Substitutions in a minibinder for a Streptomyces nuclear transport factor 2 family protein

The target is a nuclear transport factor 2 family protein from Streptomyces.

Target sequence: MTTQTDHAEIRALVHRLFRALDERRFTAGWARDLLTDDVRMETPLGTSQGTDAVRATEEALGRYDRTQHIASGVILDTDAGTEWVTASWNALMTHVHHDATLQQRGADADPLFTVGGRFEAELRRTPNGWRFSRVAVRPIWTKGQPPLGVGAKSA

Starting binder sequence: MEGLSEKNRALLERALAYAKAEGWSEEAKELMIEQVEKSPNPTEMIHKFAWMTPEDADRELEEAKRKQ

Co-folded model of the target and the binder:
Amino acid sequence: MTTQTDHAEIRALVHRLFRALDERRFTAGWARDLLTDDVRMETPLGTSQGTDAVRATEEALGRYDRTQHIASGVILDTDAGTEWVTASWNALMTHVHHDATLQQRGADADPLFTVGGRFEAELRRTPNGWRFSRVAVRPIWTKGQPPLGVGAKSA
Amino acid sequence: MEGLSEKNRALLERALAYAKAEGWSEEAKELMIEQVEKSPNPTEMIHKFAWMTPEDADRELEEAKRKQ
Repeated sequence: MTTQTDHAEIRALVHRLFRALDERRFTAGWARDLLTDDVRMETPLGTSQGTDAVRATEEALGRYDRTQHIASGVILDTDAGTEWVTASWNALMTHVHHDATLQQRGADADPLFTVGGRFEAELRRTPNGWRFSRVAVRPIWTKGQPPLGVGAKSA
Repeated sequence: MEGLSEKNRALLERALAYAKAEGWSEEAKELMIEQVEKSPNPTEMIHKFAWMTPEDADRELEEAKRKQ
């Protein structure tokens, strides 16, 4: 059922997902060609599904001025008799803080917050190609200062 | 948790659920709660702890004990 062409498509989707997160074309429907309508996103800050997952992702990225997500070491695993593929890869996720965050922290501010982590995902074949149906990230290490609560008015 | 905004309380609860699933010790989870409640920026502290591995959390716990 799953071919070498499918594996190449899925590996490309991993990189397209990460590129989409960094390009932040949120008003252009970035998720439509990448995620199923019922996608589940799992992070240390919570689990969400569907449109809530897309919104939560956009909110999380918005805490930073820019990001760079790098994926490497993609491993695919297939389950006999299903249209599912599981994927895992190592991620290096560098976040650049907003100037306002740096100003609030003062002279000791670190402009970067970096997470080294592992992604685990499930993908499903659809009539329009493969899509992520589950994406989970687990940390391995971090460096730098995490984001402030920008939307909370800090007060 | 009563001194936290509703948004931060919900976020902390989700981070604690994740920590439980990852196998954090009860003492490490209690440290997260304590540090978040004491922090002038609870959101920042929640993010700091949430992205720790269980091993990192244990390391933080041991450091806190040594400073007593």

All structures and binding effects described here are computed predictions, and none has been measured.

1. What does K48W/T53W do to the starting binder? It ranks much lower, so the starting design remains the baseline. Beforehand, binder K48 in helix 3 only grazes target P146, while loop residue T53 rests against target I140. With both tryptophans, no reliable binding pose emerges. Their bulk may be hard to accommodate, although neither is tested alone.

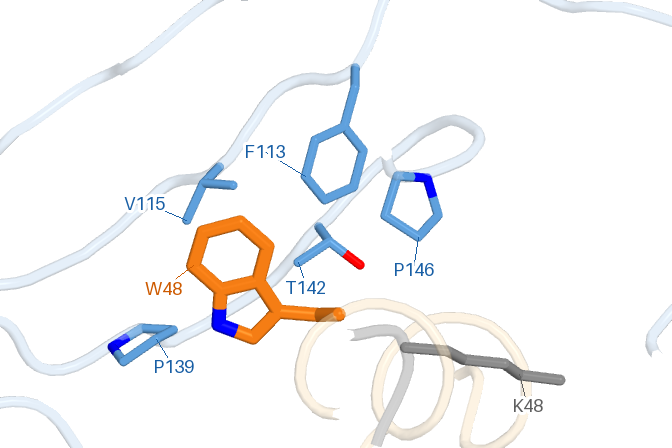
K48W near target F113, V115, P139 and P146, with the old side chain gray, the new one orange and target residues blue. The close-ups each come from a single predicted structure, whose polar contacts are dashed; the text counts only contacts that most of the models share.

2. How does Y18M/K48W/W51E/T53Q fare? The predicted effect is strongly negative, and the set is dropped. In the baseline, binder Y18 in helix 1 lies against target T43 and P44, and binder W51 in helix 3 covers target P44, V115, V137 and P139. The variant cannot be placed with confidence. Putting charged glutamate on that nonpolar patch is a plausible cause, but the other substitutions may contribute.

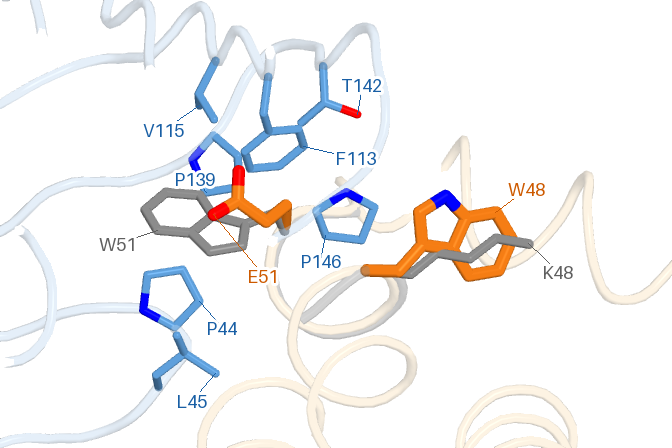
W51E and K48W laid onto the earlier pose, near target P44, V115, P139 and P146.

3. What follows from T43V/T53P? This pair is predicted to improve binding and becomes the baseline. In helix 3, binder V43 keeps threonine's contact with target G149 and adds target L148, a suitable partner for a nonpolar side chain. Binder P53 still meets target I140 and may stiffen its own loop. Elsewhere, binder W51 gains target F113, and binder K7 no longer sits near the like charge of target R63. Either substitution could be responsible.

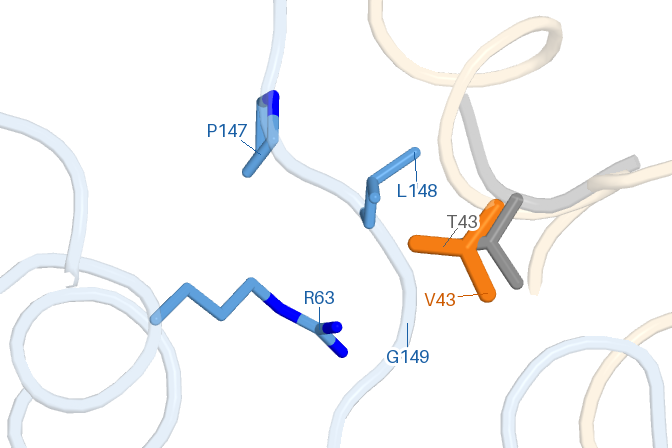
T43V beside target R63, P147, L148 and G149.

4. What happens with H47Y/W51M, both in helix 3? The variant is expected to be a far weaker binder and is discarded. Baseline H47 nestles among target L45, R63 and P147, while binder W51 spans the neighboring nonpolar patch. No dependable pose remains afterward. Tyrosine may crowd the histidine's site, and methionine lacks tryptophan's broad, flat surface.

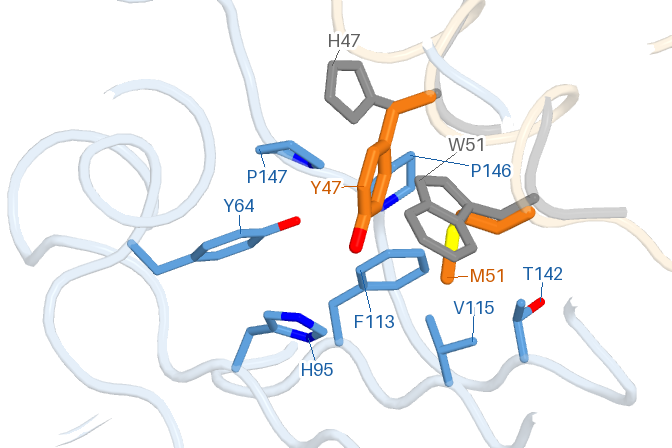
W51M and H47Y laid onto the earlier pose, near target Y64, F113, V115 and P147.

5. How do the loop substitutions N41G/P53T compare with the baseline? They rank far worse and are not kept. Binder N41 had touched target L148 and hydrogen-bonded to the backbone of G149, with binder P53 against target I140. The variant's placement is uncertain. Since the starting design accommodates T53, suspicion falls more on glycine, which removes a side chain and may loosen the loop.

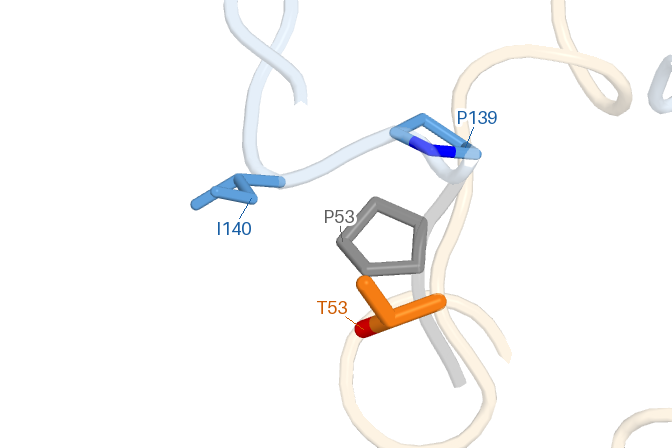
P53T laid onto the earlier pose, beside target P139 and I140.

6. What is the effect of S5V/E22N/E44V/M52F? It is predicted to impair binding severely, leaving the baseline unchanged. Binder E22 in helix 1 and E44 in helix 3 had formed salt bridges with target R138 and R105, respectively. Binder loop residues S5 and M52 had only brushed target A155 and P139. Neutral replacements cannot keep those bridges, but without a trustworthy pose the cause stays open.

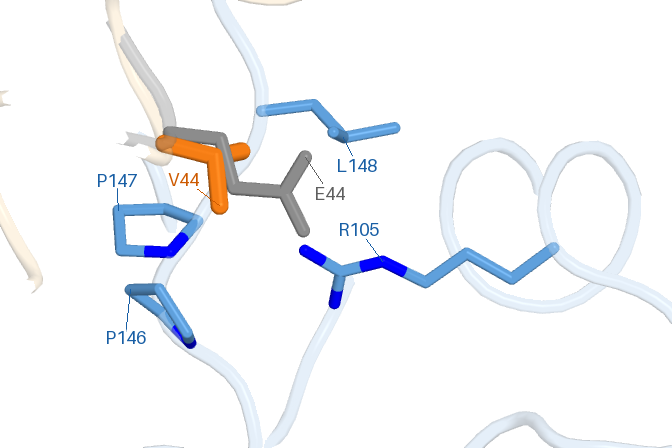
E44V laid onto the earlier pose, near target R105, P146 and L148.

7. Where does A15L/E44D rank? Far lower, so neither substitution carries forward. Baseline A15 in helix 1 lightly touches target P44, and binder E44 pairs with target R105 while lying along P146 and L148. The variant has no convincing pose. Aspartate preserves the charge but may lack the reach, and leucine may need more room than alanine leaves.

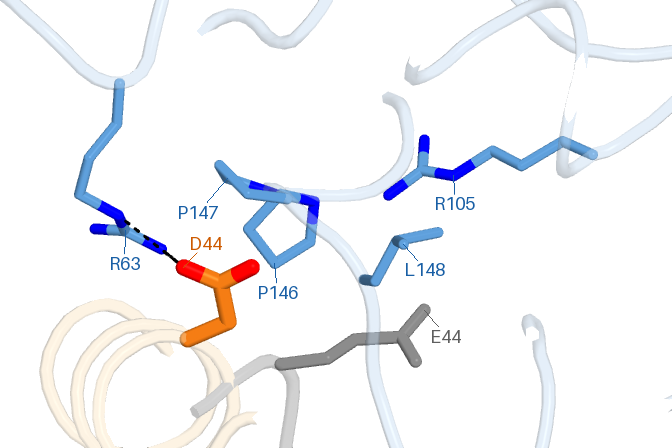
E44D near target R63, R105, P146 and L148.

8. What about K48R/P53I? A much weaker binder is expected, and the baseline stands. The binder's glancing contact from K48 to target P146, and its packing of P53 against target I140, give way to an unresolved placement. Those modest contacts do not explain so large a drop, though losing proline's backbone restraint might matter.

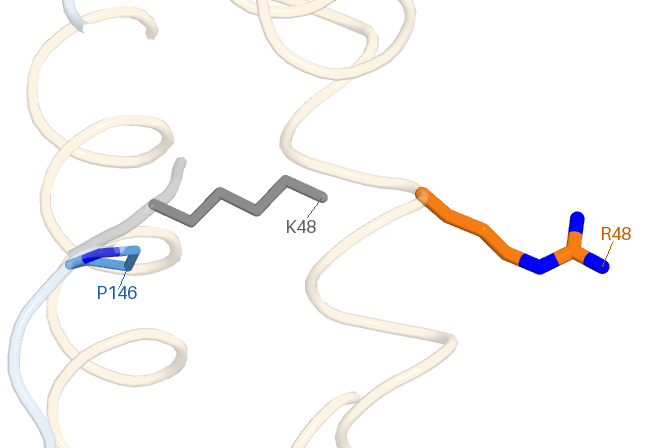
K48R laid onto the earlier pose, beside target P146.

9. How does the design respond to N41I/H47W? It ranks much worse, and the pair is set aside. Binder W47 meets target L45, R63 and P147, just as histidine does. Binder I41, however, gives up target L148 and the hydrogen bond to G149, merely skimming Q104. Binder V43 also loses target L148, and binder K7 loses a salt bridge with target E59. A poorer hold on the target's L148–G149 loop may be part of the cost.

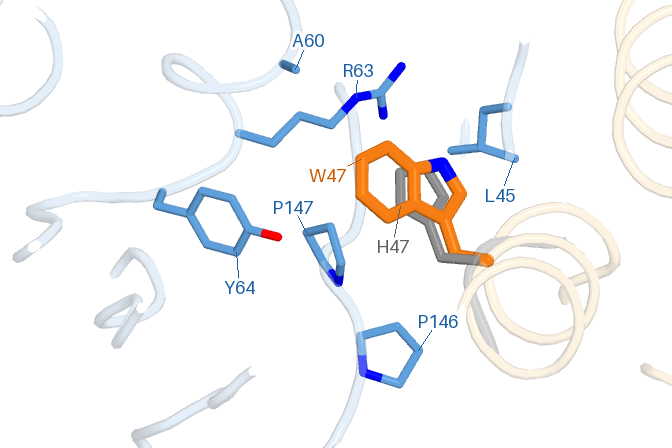
H47W among target L45, R63, Y64 and P147.

10. What comes of N41D/A50V? The predicted effect is negative, so the baseline stays. Binder D41 preserves asparagine's contact with target L148 and its hydrogen bond to G149. In helix 3, binder V50 adds target L45 to alanine's contact with P44, but binder L11 loses its own contact with target L45. The larger valine may therefore displace useful packing.

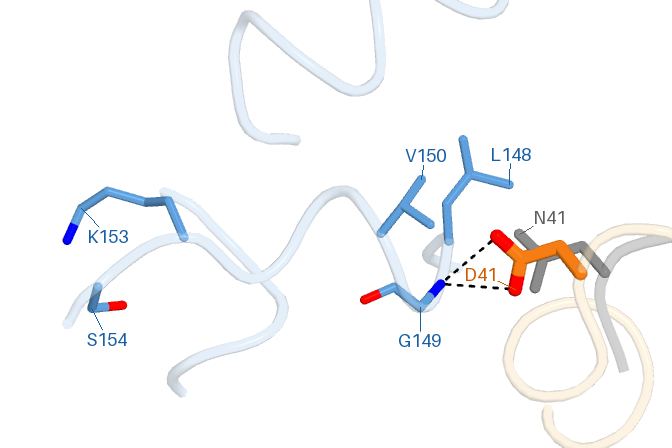
N41D beside target L148, G149 and V150.

11. How does K7R/N41H affect the prediction? The pair ranks far lower and is dropped. In helix 1, binder K7 had paired with target E59, whereas R7 finds no lasting partner. Binder H41 keeps target L148 but loses the hydrogen bond to G149. Binder H47 gains target P146, while binder W51 loses target F113. Missing polar contacts could contribute, as could the reduced tryptophan packing.

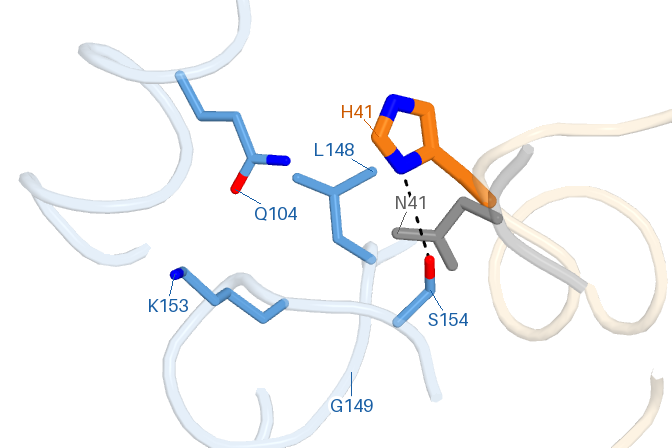
N41H near target Q104, L148 and G149.

12. What does R14K/E22Q do in helix 1? It ranks higher, and both substitutions join the baseline. Binder K14 stays against target G46 but lacks arginine's hydrogen bond to the backbone of target L45. Binder Q22 trades the salt bridge with target R138 for a faint touch, and binder E44 loses target P146. These losses do not explain the gain, but they suggest that both polar links are dispensable here.

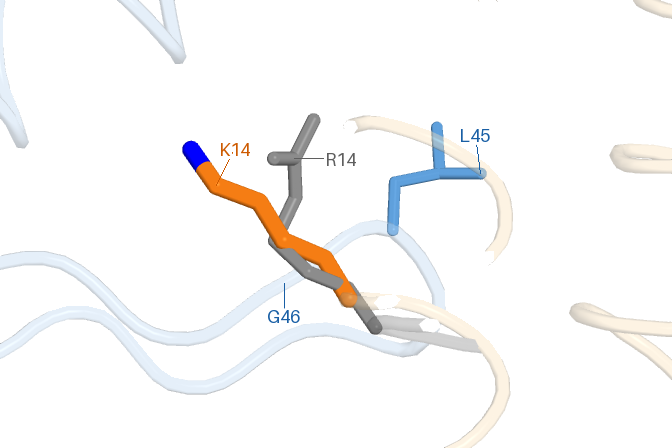
R14K beside target L45 and G46.

13. What is predicted for L11E/V43M? It is expected to be a weaker binder and is not retained. Binder L11 in helix 1 had packed against target L45, which glutamate scarcely reaches. Binder M43 keeps target G149 but loses L148. Binder N41 loses its hold on both, and the bridge from binder K7 to target E59 disappears. A charge probably suits target L45 poorly, and the longer methionine may disturb neighboring contacts.

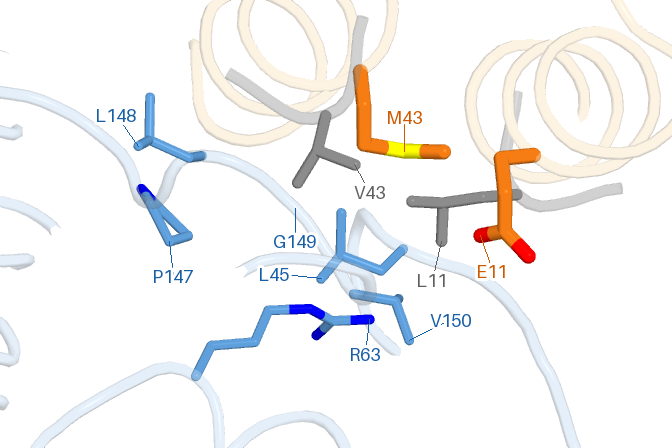
V43M and L11E near target L45, R63, L148 and G149.

14. Where does K7E/L11F/V36T/N41D place? It ranks better and becomes the baseline. Binder F11 offers target L45 a larger nonpolar face than leucine, while binder Y18 gains target E42 and binder W51 gains target L45. Binder D41 retains the hydrogen bond to target G149, though not the packing on L148. Binder position 36, in helix 2, makes no persistent target contact before or after. Binder E7 replaces attraction to target E59 with a like-charge pairing. The added packing may outweigh that repulsion, but no substitution can be credited alone.

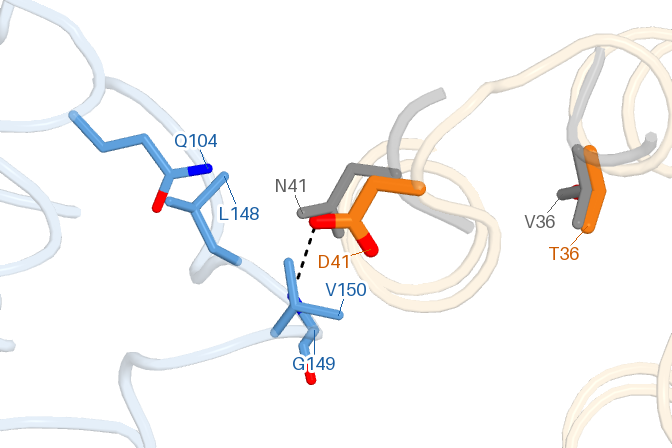
N41D and V36T, with target Q104, L148, G149 and V150.

15. What results from F11L/L31F/D41N/V43E? The set is predicted to impair binding and is discarded. Binder E43 keeps target G149 and adds a salt bridge with R63, but binder H47 loses that arginine. Binder N41 lacks aspartate's hydrogen bond and only brushes target L148. Binder L11 still meets target L45, and position 31 in helix 2 stays off the interface. Other packing shifts, with binder Y18 and W51 losing their gains from trial 14. The new bridge apparently does not compensate.

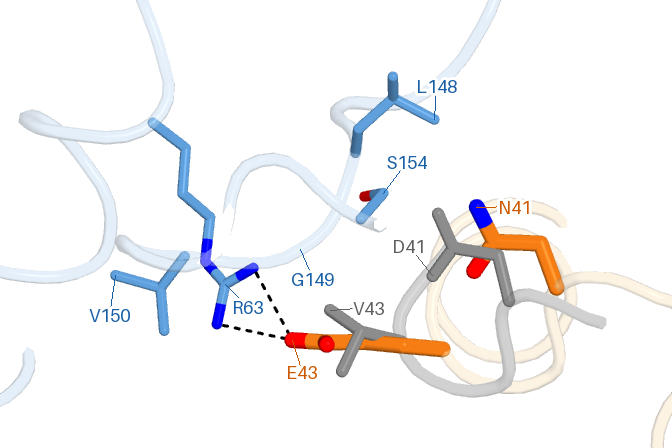
V43E and D41N near target R63, L148 and G149.

16. How does A15M/V43N turn out? It ranks far worse, leaving the baseline in place. Binder A15 had grazed target P44 and binder V43 had rested on target G149, but the variant yields no credible pose. As in trial 7, enlarging A15 may cause crowding, though polar asparagine at position 43 could also be responsible.

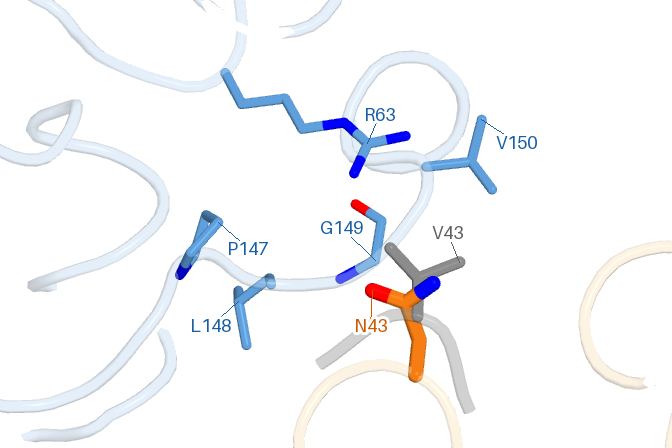
V43N beside target R63, P147, L148 and G149.

17. What changes with Q22D/P53A? The predicted effect is strongly negative, and the pair is not kept. In the baseline, binder Q22 skims target R138 and binder P53 sits against target I140. The variant adopts a different pose, in which binder D22 forms a salt bridge with target R105 and both new residues touch target L148. Losing proline's rigidity may encourage this rearrangement, although the substitutions are not separated.

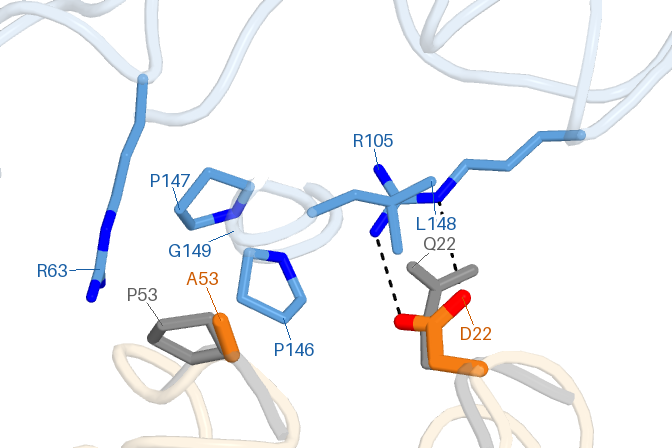
P53A and Q22D, with the old binder laid onto the new pose, near target R105, P146 and L148.

The best design overall comes from trial 14. It carries K7E/L11F/R14K/E22Q/V36T/N41D/T43V/T53P, ranks far higher than the start and has a confidently predicted interface.

Final binder sequence: MEGLSEENRAFLEKALAYAKAQGWSEEAKELMIEQTEKSPDPVEMIHKFAWMPPEDADRELEEAKRKQ

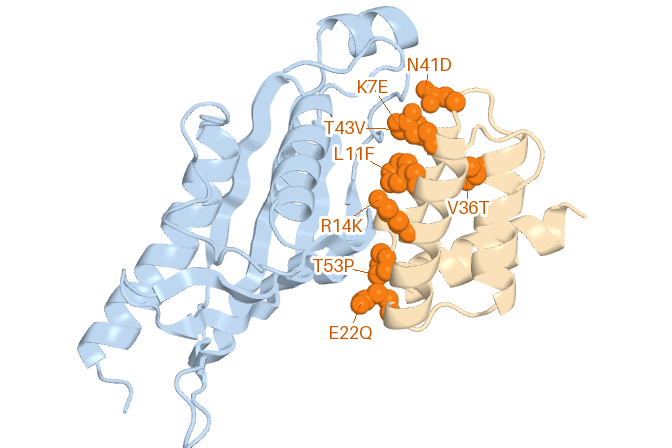
The whole final complex, with the target pale blue, the binder pale orange and side chains that differ from the start as orange spheres.

What does this target want from a binder? The predictions favor broad nonpolar coverage around target P44 and L45. Binder W51 is central, also reaching target F113, V115, V137 and P139. Around it, binder F11 covers target L45, binder H47 fits among target L45, R63 and P147, and binder Y18 lies along target E42 to P44 while hydrogen-bonding to the backbone of V137.

Toward the edges, the predictions favor a small polar residue, aspartate or asparagine, at binder position 41 for hydrogen bonding to target G149. They also favor compact valine at binder position 43, glutamate at 44 to reach target R105, and proline at 53 against target I140. Salt bridges to target E59 and R138 appear optional.

Changes to avoid include replacing binder W51, H47, E44 or P53, enlarging binder A15, K48 or A50, and placing a charge at binder position 11 or 43. Each appears only in lower-ranking variants, but always alongside other substitutions, so its individual cost remains an inference.